The target is a polymerase nucleotidyl transferase domain-containing protein from Hyphomicrobiales.

Target sequence: MWASWLAGDGPMVTPRLIGYAVSMDRKEIIKLIEQIKPNLEAEGVAHLALFGSRARGDNRRESDIDILIDVTPGSPFSLLNLVGVEHIVADATGLTSNAVLRRSLDEDFRKTIQADIVEIF

Starting minibinder sequence: SMEEKIKKRHKRYLEIQESYLEEVKDMPNEEEQKAYNKAEKLVEKIAKKMENGDDEEEIKKLLKKANKMLKELIYSIWLRKKEEEENQ

Computed backbone of the complex, before any changes:
């Protein structure tokens, strides 16, 4: 399990700018992730879901994007690929991403996130 | 107890960080090796503080710092290897 609960909820900094975009919502994140799907597949991602505050919709403006991934069967998926996936998502969204392998979930963590899961692809 | 659950969680994260170091131990180039050594020293410091029964909030802050160092190192390695693949 790759540290999804170490992603802290840092203090939200809210600059007041006229015309400043509203915090990215779940639909926008889904659209961006769908656009980068080929890049994610190139790293060995077969399926991707959101969990955590962004999936629930109770996130802060600067909250991380927590993603749950399945690996393409036969892929030599490694720690490098996992970190690569996080950076691909972060580059597309402008938000820190934390990736967790579905196959690595322990029972306690699985129960914690089960109700939150939003499948994207 | 809540305190026991927190200690188990922090120990789990330390074990994950130790596995990160092991998985990439032979991958750093000369420049990346400095970052690897710093991360290794911090992970060792965290382990010692856990054995000494130090404050769990301090341990949590150090675990977050180590996680950031390790992911930055691993990203640097990932990027370099991607460039190597493109030259083949």
């Amino acid at each position: 399990m790759w540290a999804s609960w170490l992603a802290g909820d840092g203090p939200m900094v809210t600059p007041r700018l006229i015309g400043y975009a509203v915090s990215m919502d779940r639909k926008e994140i889904i659209k961006l992730i769908e656009q980068i799907k080929p890049n994610l597949e190139a790293e060995g991602v077969a399926h991707l879901a959101l969990f955590g505050s962004r999936a629930r919709g109770d996130n802060r403006r600067e909250s991380d994007i927590d993603i749950l991934i399945d690996v393409t069967p036969g892929s030599p998926f490694s720690l490098l690929n996992l970190v690569g996936v996080e950076h691909i998502v972060a580059d597309a969204t402008g938000l820190t991403s934390n990736a967790v392998l579905r196959r690595s979930l322990d029972e306690d963590f699985r129960k914690t996130i089960q109700a939150d899961i939003v499948e994207i692809f | 107890s809540m305190e026991e659950k927190i200690k188990k969680r922090h120990k789990r994260y330390l074990e994950i960080q130790e596995s990160y170091l092991e998985e990439v131990k032979d991958m750093p180039n000369e420049e990346e090796q400095k970052a690897y050594n710093k991360a290794e020293k911090l992970v060792e410091k965290i382990a010692k503080k856990m054995e000494n029964g130090d404050d769990e909030e301090e341990i949590k802050k150090l675990l977050k710092k180590a996680n950031k160092m390790l992911k930055e190192l691993i990203y640097s390695i990932w990027l370099r290897k991607k460039e190597e693949e493109e030259n083949q």

Every structure and outcome described here is a computed prediction, not a laboratory measurement.

## Step 1: Position 81

Binding after placing glutamate at the binder's Lys81 is predicted to be about the same. In the third helix, the lysine rests against target Leu80, which the glutamate only grazes. Neither that contact nor the positive charge appears to matter much. The starting design remains the parent sequence, the best so far and the basis for the next mutation.

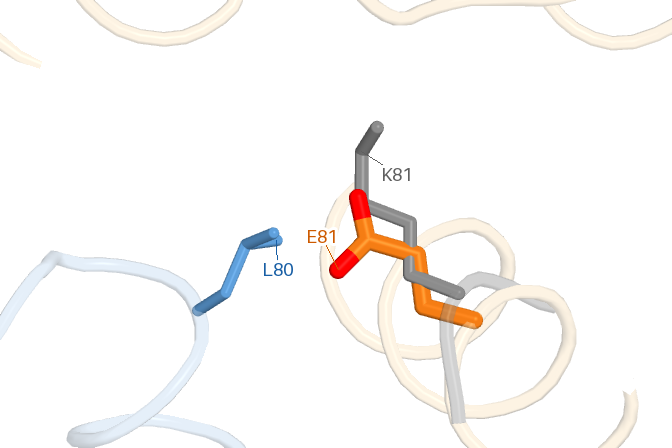
Glutamate (orange) in place of Lys81 (gray), with the target's Leu80 in blue. These views use one predicted model apiece and draw its polar contacts as dashes; a bond that most other predictions lack is treated as absent in the text.

## Step 2: Position 75

On a first look, leucine in place of Tyr75 seems to help predicted binding. The tyrosine, in the third helix, lies against target His87, whereas leucine meets both His87 and Val83. The binder shifts, and its Trp78 also reaches His87. A compact aliphatic side chain probably fits this stretch of target helix better than a long aromatic one. Leu75 enters the parent sequence.

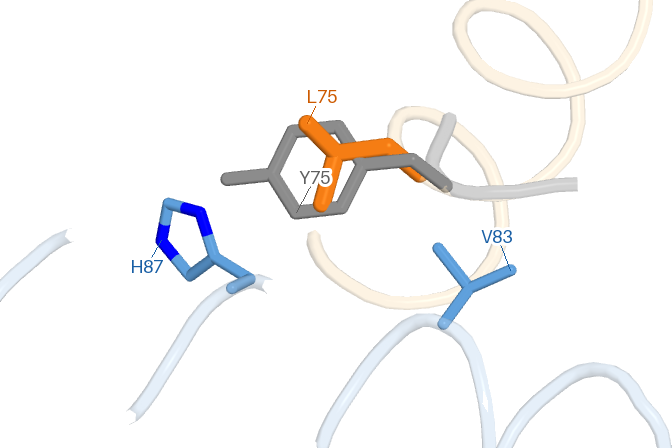
Leucine in place of Tyr75, with target Val83 and His87.

## Step 3: Positions 20 and 82

Modelled binding with asparagine in place of Tyr20 and tyrosine in place of Lys82 worsens sharply. Position 20, in the first helix, still touches target Leu79, but offers a small polar amide instead of a broad ring. In the third helix, Tyr82 forms no lasting contact, so the salt bridge to target Glu43 is lost. The pose also moves. Either mutation could be responsible, and neither is kept.

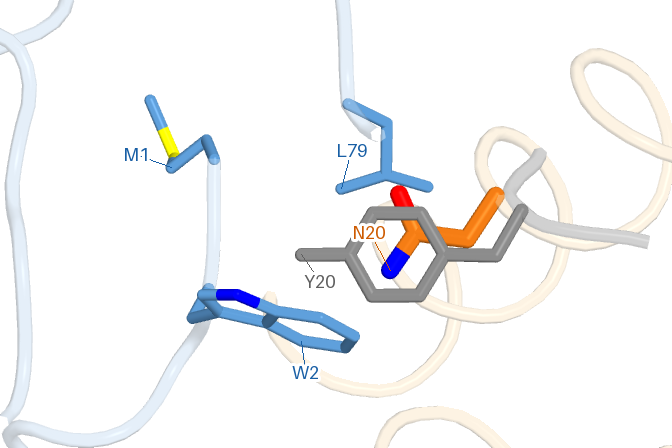
Asparagine in place of Tyr20, with target Met1, Trp2 and Leu79.

## Step 4: Position 77

What tyrosine in place of Ile77 does to predicted binding is weaken it. Both side chains reach target Leu80 from the third helix. With tyrosine, however, the binder moves: its Lys71 gains target Val83, while its Met27 and Lys81 lose Leu80. The rigid ring may be awkward to accommodate here. The parent sequence keeps isoleucine.

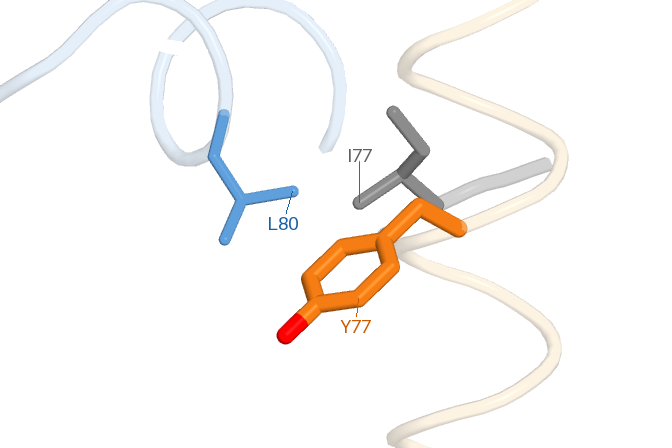
Tyrosine in place of Ile77, with target Leu80.

## Step 5: Position 3

As far as binding the target goes, alanine in place of Glu3 is predicted to be neutral. This position, near the start of the first helix, has no persistent target contact with either side chain. The mutation is not retained.

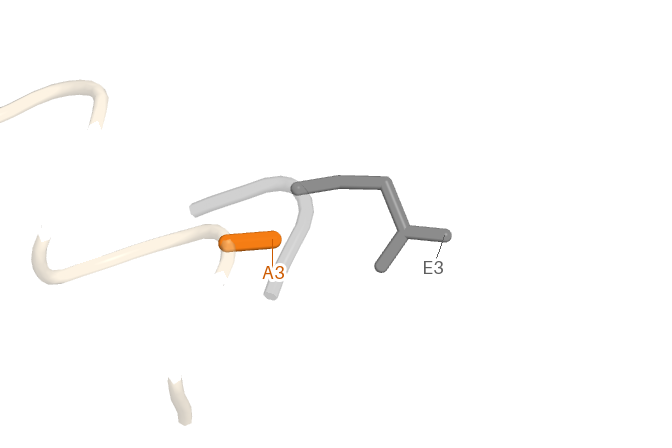
Alanine in place of Glu3, with no target residue near enough to draw.

## Step 6: Position 65

Binding after aspartate replaces Lys65 is expected to be essentially unchanged. The pose shifts, but neither residue engages the target from this part of the third helix, which probably explains why reversing the charge is tolerated. The parent sequence stays as it is.

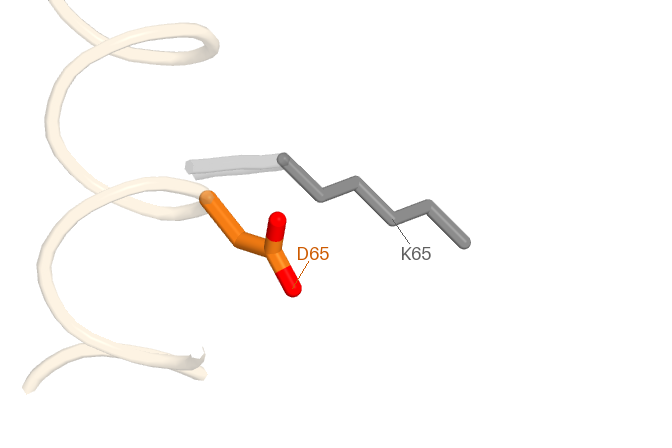
Aspartate in place of Lys65, with no target residue close by.

## Step 7: Positions 13 and 77

Taken together, tryptophan in place of Tyr13 and methionine in place of Ile77 seem to help computed binding. Position 13, in the first helix, has no stable target contact in the parent sequence and gains none. Met77 keeps the contact with target Leu80, while binder Trp78 and Lys81 leave that residue as the pose adjusts.

Flexible, unbranched methionine may let the helix settle more comfortably, but the contacts do not clearly explain the gain, and this step cannot separate the mutations. Both join the parent sequence.

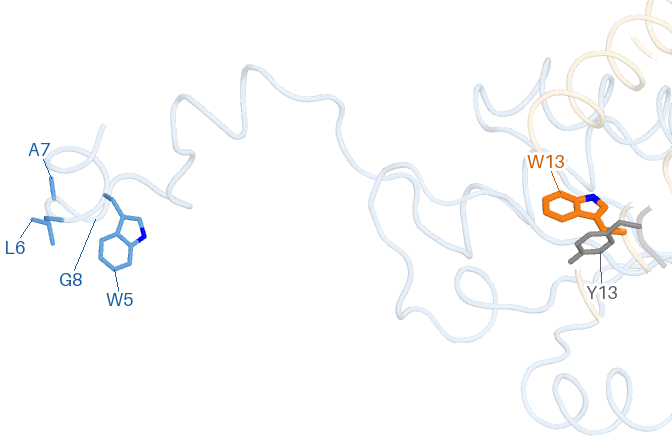
Tryptophan in place of Tyr13, with target Trp5, Leu6, Ala7 and Gly8.

## Step 8: Positions 13 and 78

Predicted binding with tyrosine in place of Trp13 and lysine in place of Trp78 worsens greatly. No reliable bound arrangement emerges, so the new contacts cannot be described. In the parent sequence, Trp13 has no lasting target partner, whereas Trp78, in the third helix, hydrogen-bonds to target Glu43 and packs against Glu43, Gly84, His87 and Ile88. Losing that ring is the likelier cause. Both mutations are discarded.

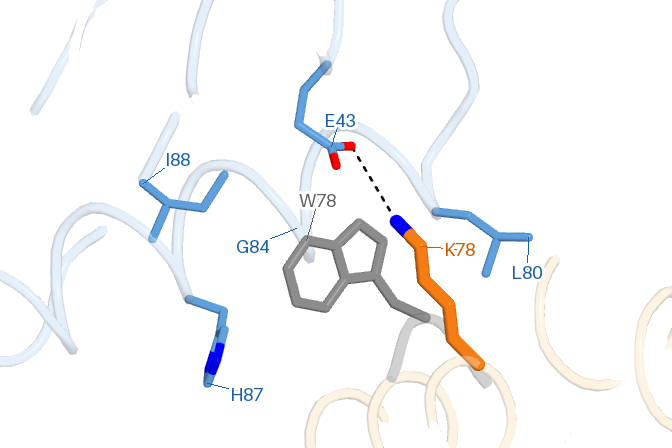
Lysine in place of Trp78, with target Glu43, Leu80, Gly84, His87 and Ile88.

## Step 9: Positions 6 and 13

What valine in place of Ile6 and tyrosine in place of Trp13 do to modelled binding is leave it roughly as is. Neither first-helix position holds a target contact before or after. Unless the two effects cancel, tryptophan at 13 adds little, which points to Met77 as the source of the gain in step 7. The parent sequence is unchanged.

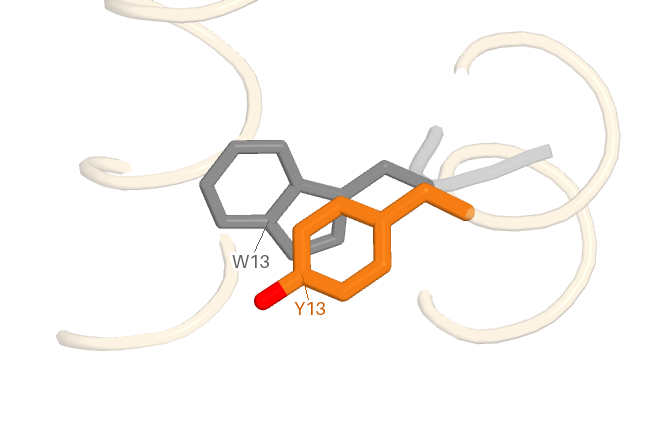
Tyrosine in place of Trp13, with no target residue within drawing range.

## Step 10: Positions 12 and 74

For binding the target, tyrosine in place of Arg12 together with leucine in place of Ile74 is predicted to be detrimental. Arg12, in the first helix, forms a salt bridge with Asp106 in a target loop, and tyrosine trades this for packing against target Met1 and Leu6. In the third helix, Leu74 retains target Leu79 and Val83 but loses Leu80, which binder Trp78 picks up. The cost could lie in charge, shape or both, and the pair is dropped.

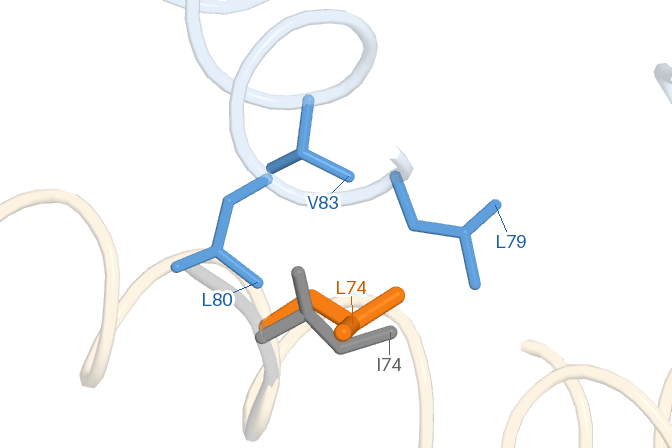
Leucine in place of Ile74, with target Leu79, Leu80 and Val83 and the old binder laid onto the new pose.

## Step 11: Position 78

Binding after lysine alone replaces Trp78 is predicted to be far weaker. Lysine forms a salt bridge with target Glu43 and touches Leu80 and Gly84, but misses His87 and Ile88. Meanwhile, binder Lys82 loses its own bridge to Glu43, and Met77 loses Leu80.

The new ion pair thus only replaces an existing one. Glycine has no side chain, so Gly84 likely leaves a hollow that a broad indole ring covers much better than a slender lysine. Trp78 stays.

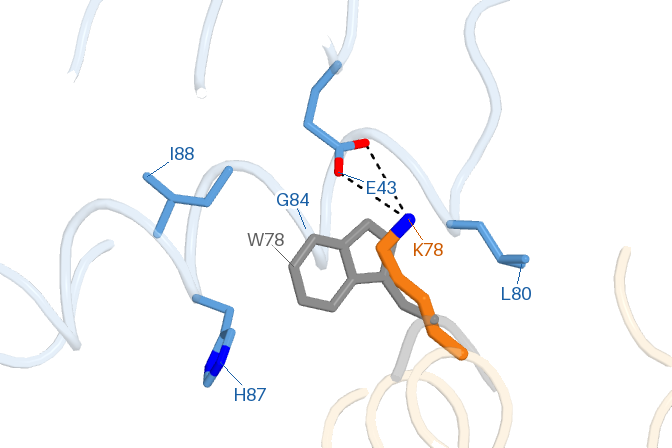
Lysine in place of Trp78, beside target Glu43, Leu80, Gly84, His87 and Ile88.

## Step 12: Positions 6 and 78

In combination, valine in place of Ile6 and lysine in place of Trp78 appear to hurt predicted binding severely. Val6, like isoleucine, has no steady target partner. Lys78 again pairs with target Glu43 without reaching His87 or Ile88, and binder Met77 and Lys82 again lose their contacts. The pose shifts and binder Lys71 packs against target Glu86, but this evidently cannot make up for the missing ring. Neither mutation is carried forward.

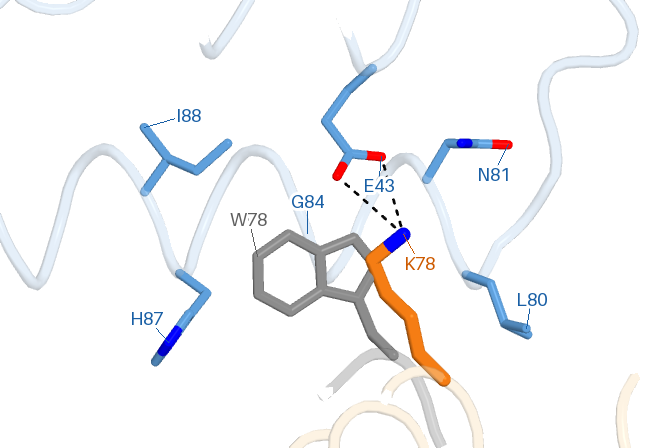
Lysine in place of Trp78, with target Glu43, Leu80, Asn81, Gly84, His87 and Ile88.

## Step 13: Positions 75 and 77

Computed binding with tyrosine in place of Leu75 and isoleucine in place of Met77 worsens. These are the starting residues. Tyr75 keeps target His87 but gives up Val83, and Ile77 still meets Leu80. Binder Trp78 and Lys81 regain Leu80, while Trp78 loses His87 and Ile88. This suggests that Leu75 and Met77 act partly by positioning the tryptophan between them and the target's His87 region. Both remain in the parent sequence.

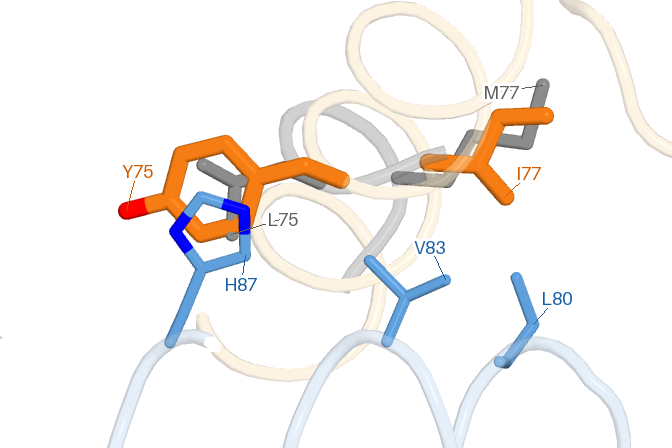
Tyrosine in place of Leu75 and isoleucine in place of Met77, with target Leu80, Val83 and His87.

## Step 14: Position 12

What tyrosine in place of Arg12 does on its own is weaken predicted binding. The salt bridge to target Asp106 disappears with no lasting replacement. As the binder moves, its Glu23 loses a hydrogen bond to the backbone of target Leu79, and its Met27 and Met77 lose Leu80, although Trp78 gains it.

The arginine probably helps hold the first helix in position, and it is retained. Its loss may also account for step 10, leaving the effect of Leu74 unresolved.

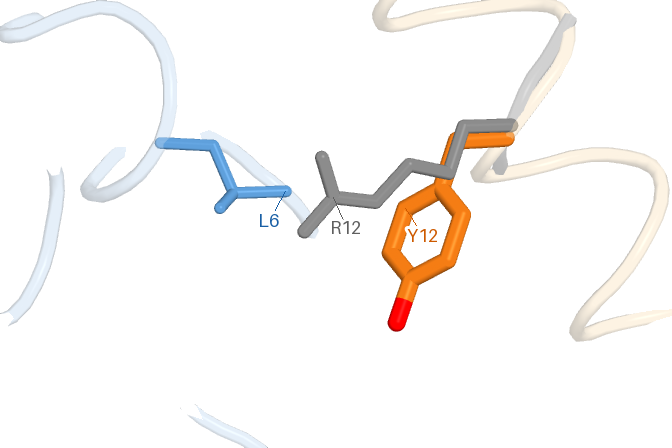
Tyrosine in place of Arg12, with target Leu6 and the old binder laid onto the new pose.

## Step 15: Positions 74 and 75

As far as predicted binding goes, tryptophan in place of Ile74 with methionine in place of Leu75 is highly detrimental. Met75 preserves the contacts with target Val83 and His87. Trp74 touches target Leu79 and Val83 but no longer Leu80. The ring may be too bulky for the space isoleucine fills, though the modest change in contacts does not fully explain so large a loss, and methionine may share in it. The pair is set aside.

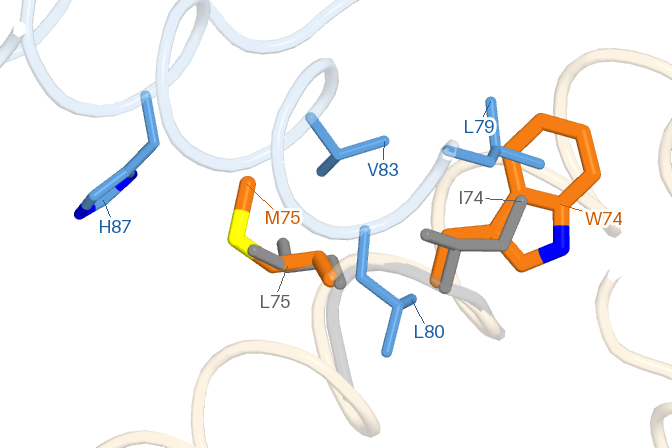
Tryptophan in place of Ile74 and methionine in place of Leu75, with target Leu79, Leu80, Val83 and His87 and the old binder laid onto the new pose.

## Step 16: Positions 75 and 82

Binding after glycine replaces Leu75 and arginine replaces Lys82 is predicted to be weaker. Arginine maintains the salt bridge to target Glu43, but glycine scarcely reaches Val83 and His87. Glycine removes hydrophobic packing and tends to destabilize helices, so it is the more plausible cause, although it is not tested alone. The parent sequence stands.

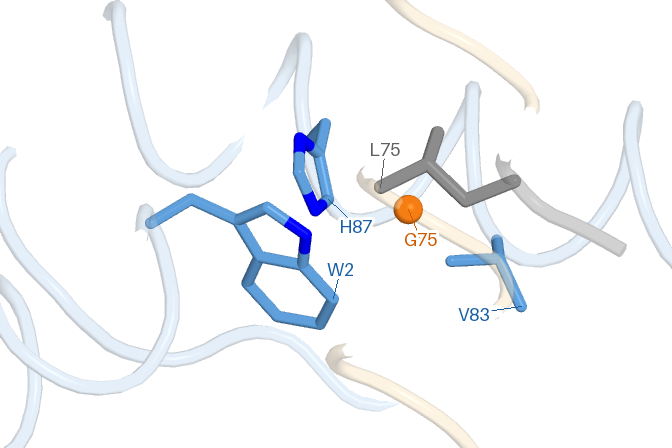
Glycine in place of Leu75, with target Trp2, Val83 and His87.

## The resulting design

The best design is the one made in step 7, carrying Trp13, Leu75 and Met77. It is predicted to bind far better than the starting design, and its interface is modelled with confidence.

Final sequence: SMEEKIKKRHKRWLEIQESYLEEVKDMPNEEEQKAYNKAEKLVEKIAKKMENGDDEEEIKKLLKKANKMLKELILSMWLRKKEEEENQ

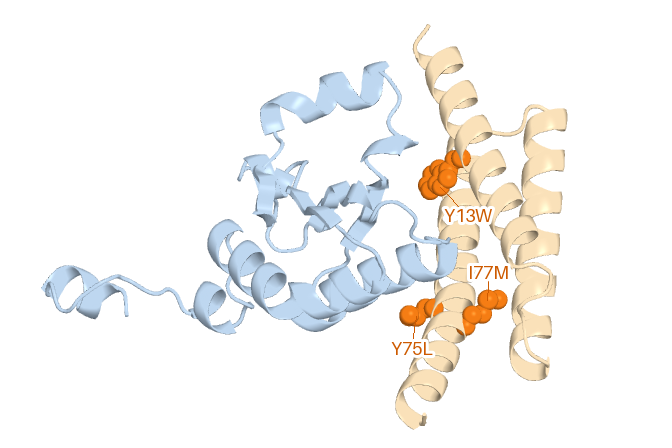
The final complex, with the target in pale blue, the binder in pale orange and the side chains that differ from the start as orange spheres.

## What the target asks of a binder

The predictions favor a hydrophobic helical face laid against the target's helix from Leu79 to Ile88. The clearest requirement is at binder position 78, where tryptophan covers target Gly84, His87 and Ile88 and hydrogen-bonds to Glu43. Around it, the favored residues are aliphatic: Ile74 against target Leu79, Leu80 and Val83, Leu75 against Val83 and His87, and Met77 against Leu80. Binder Tyr20, Glu23 and Met27 complete the contacts with Leu79 and Leu80.

The favored design also pairs positive side chains with the target's acids: Arg12 with Asp106, Lys71 with Glu86 and Lys82 with Glu43. Of these, only Arg12 is tested alone.

The predictions argue against lysine at 78, even though it forms a salt bridge, and against tyrosine at 12, 75 or 77. Tryptophan at 74, glycine at 75, asparagine at 20 and tyrosine at 82 are also suspect, though each appears only alongside another mutation. Positions 3, 6, 13, 65 and 81 seem to tolerate the changes tried.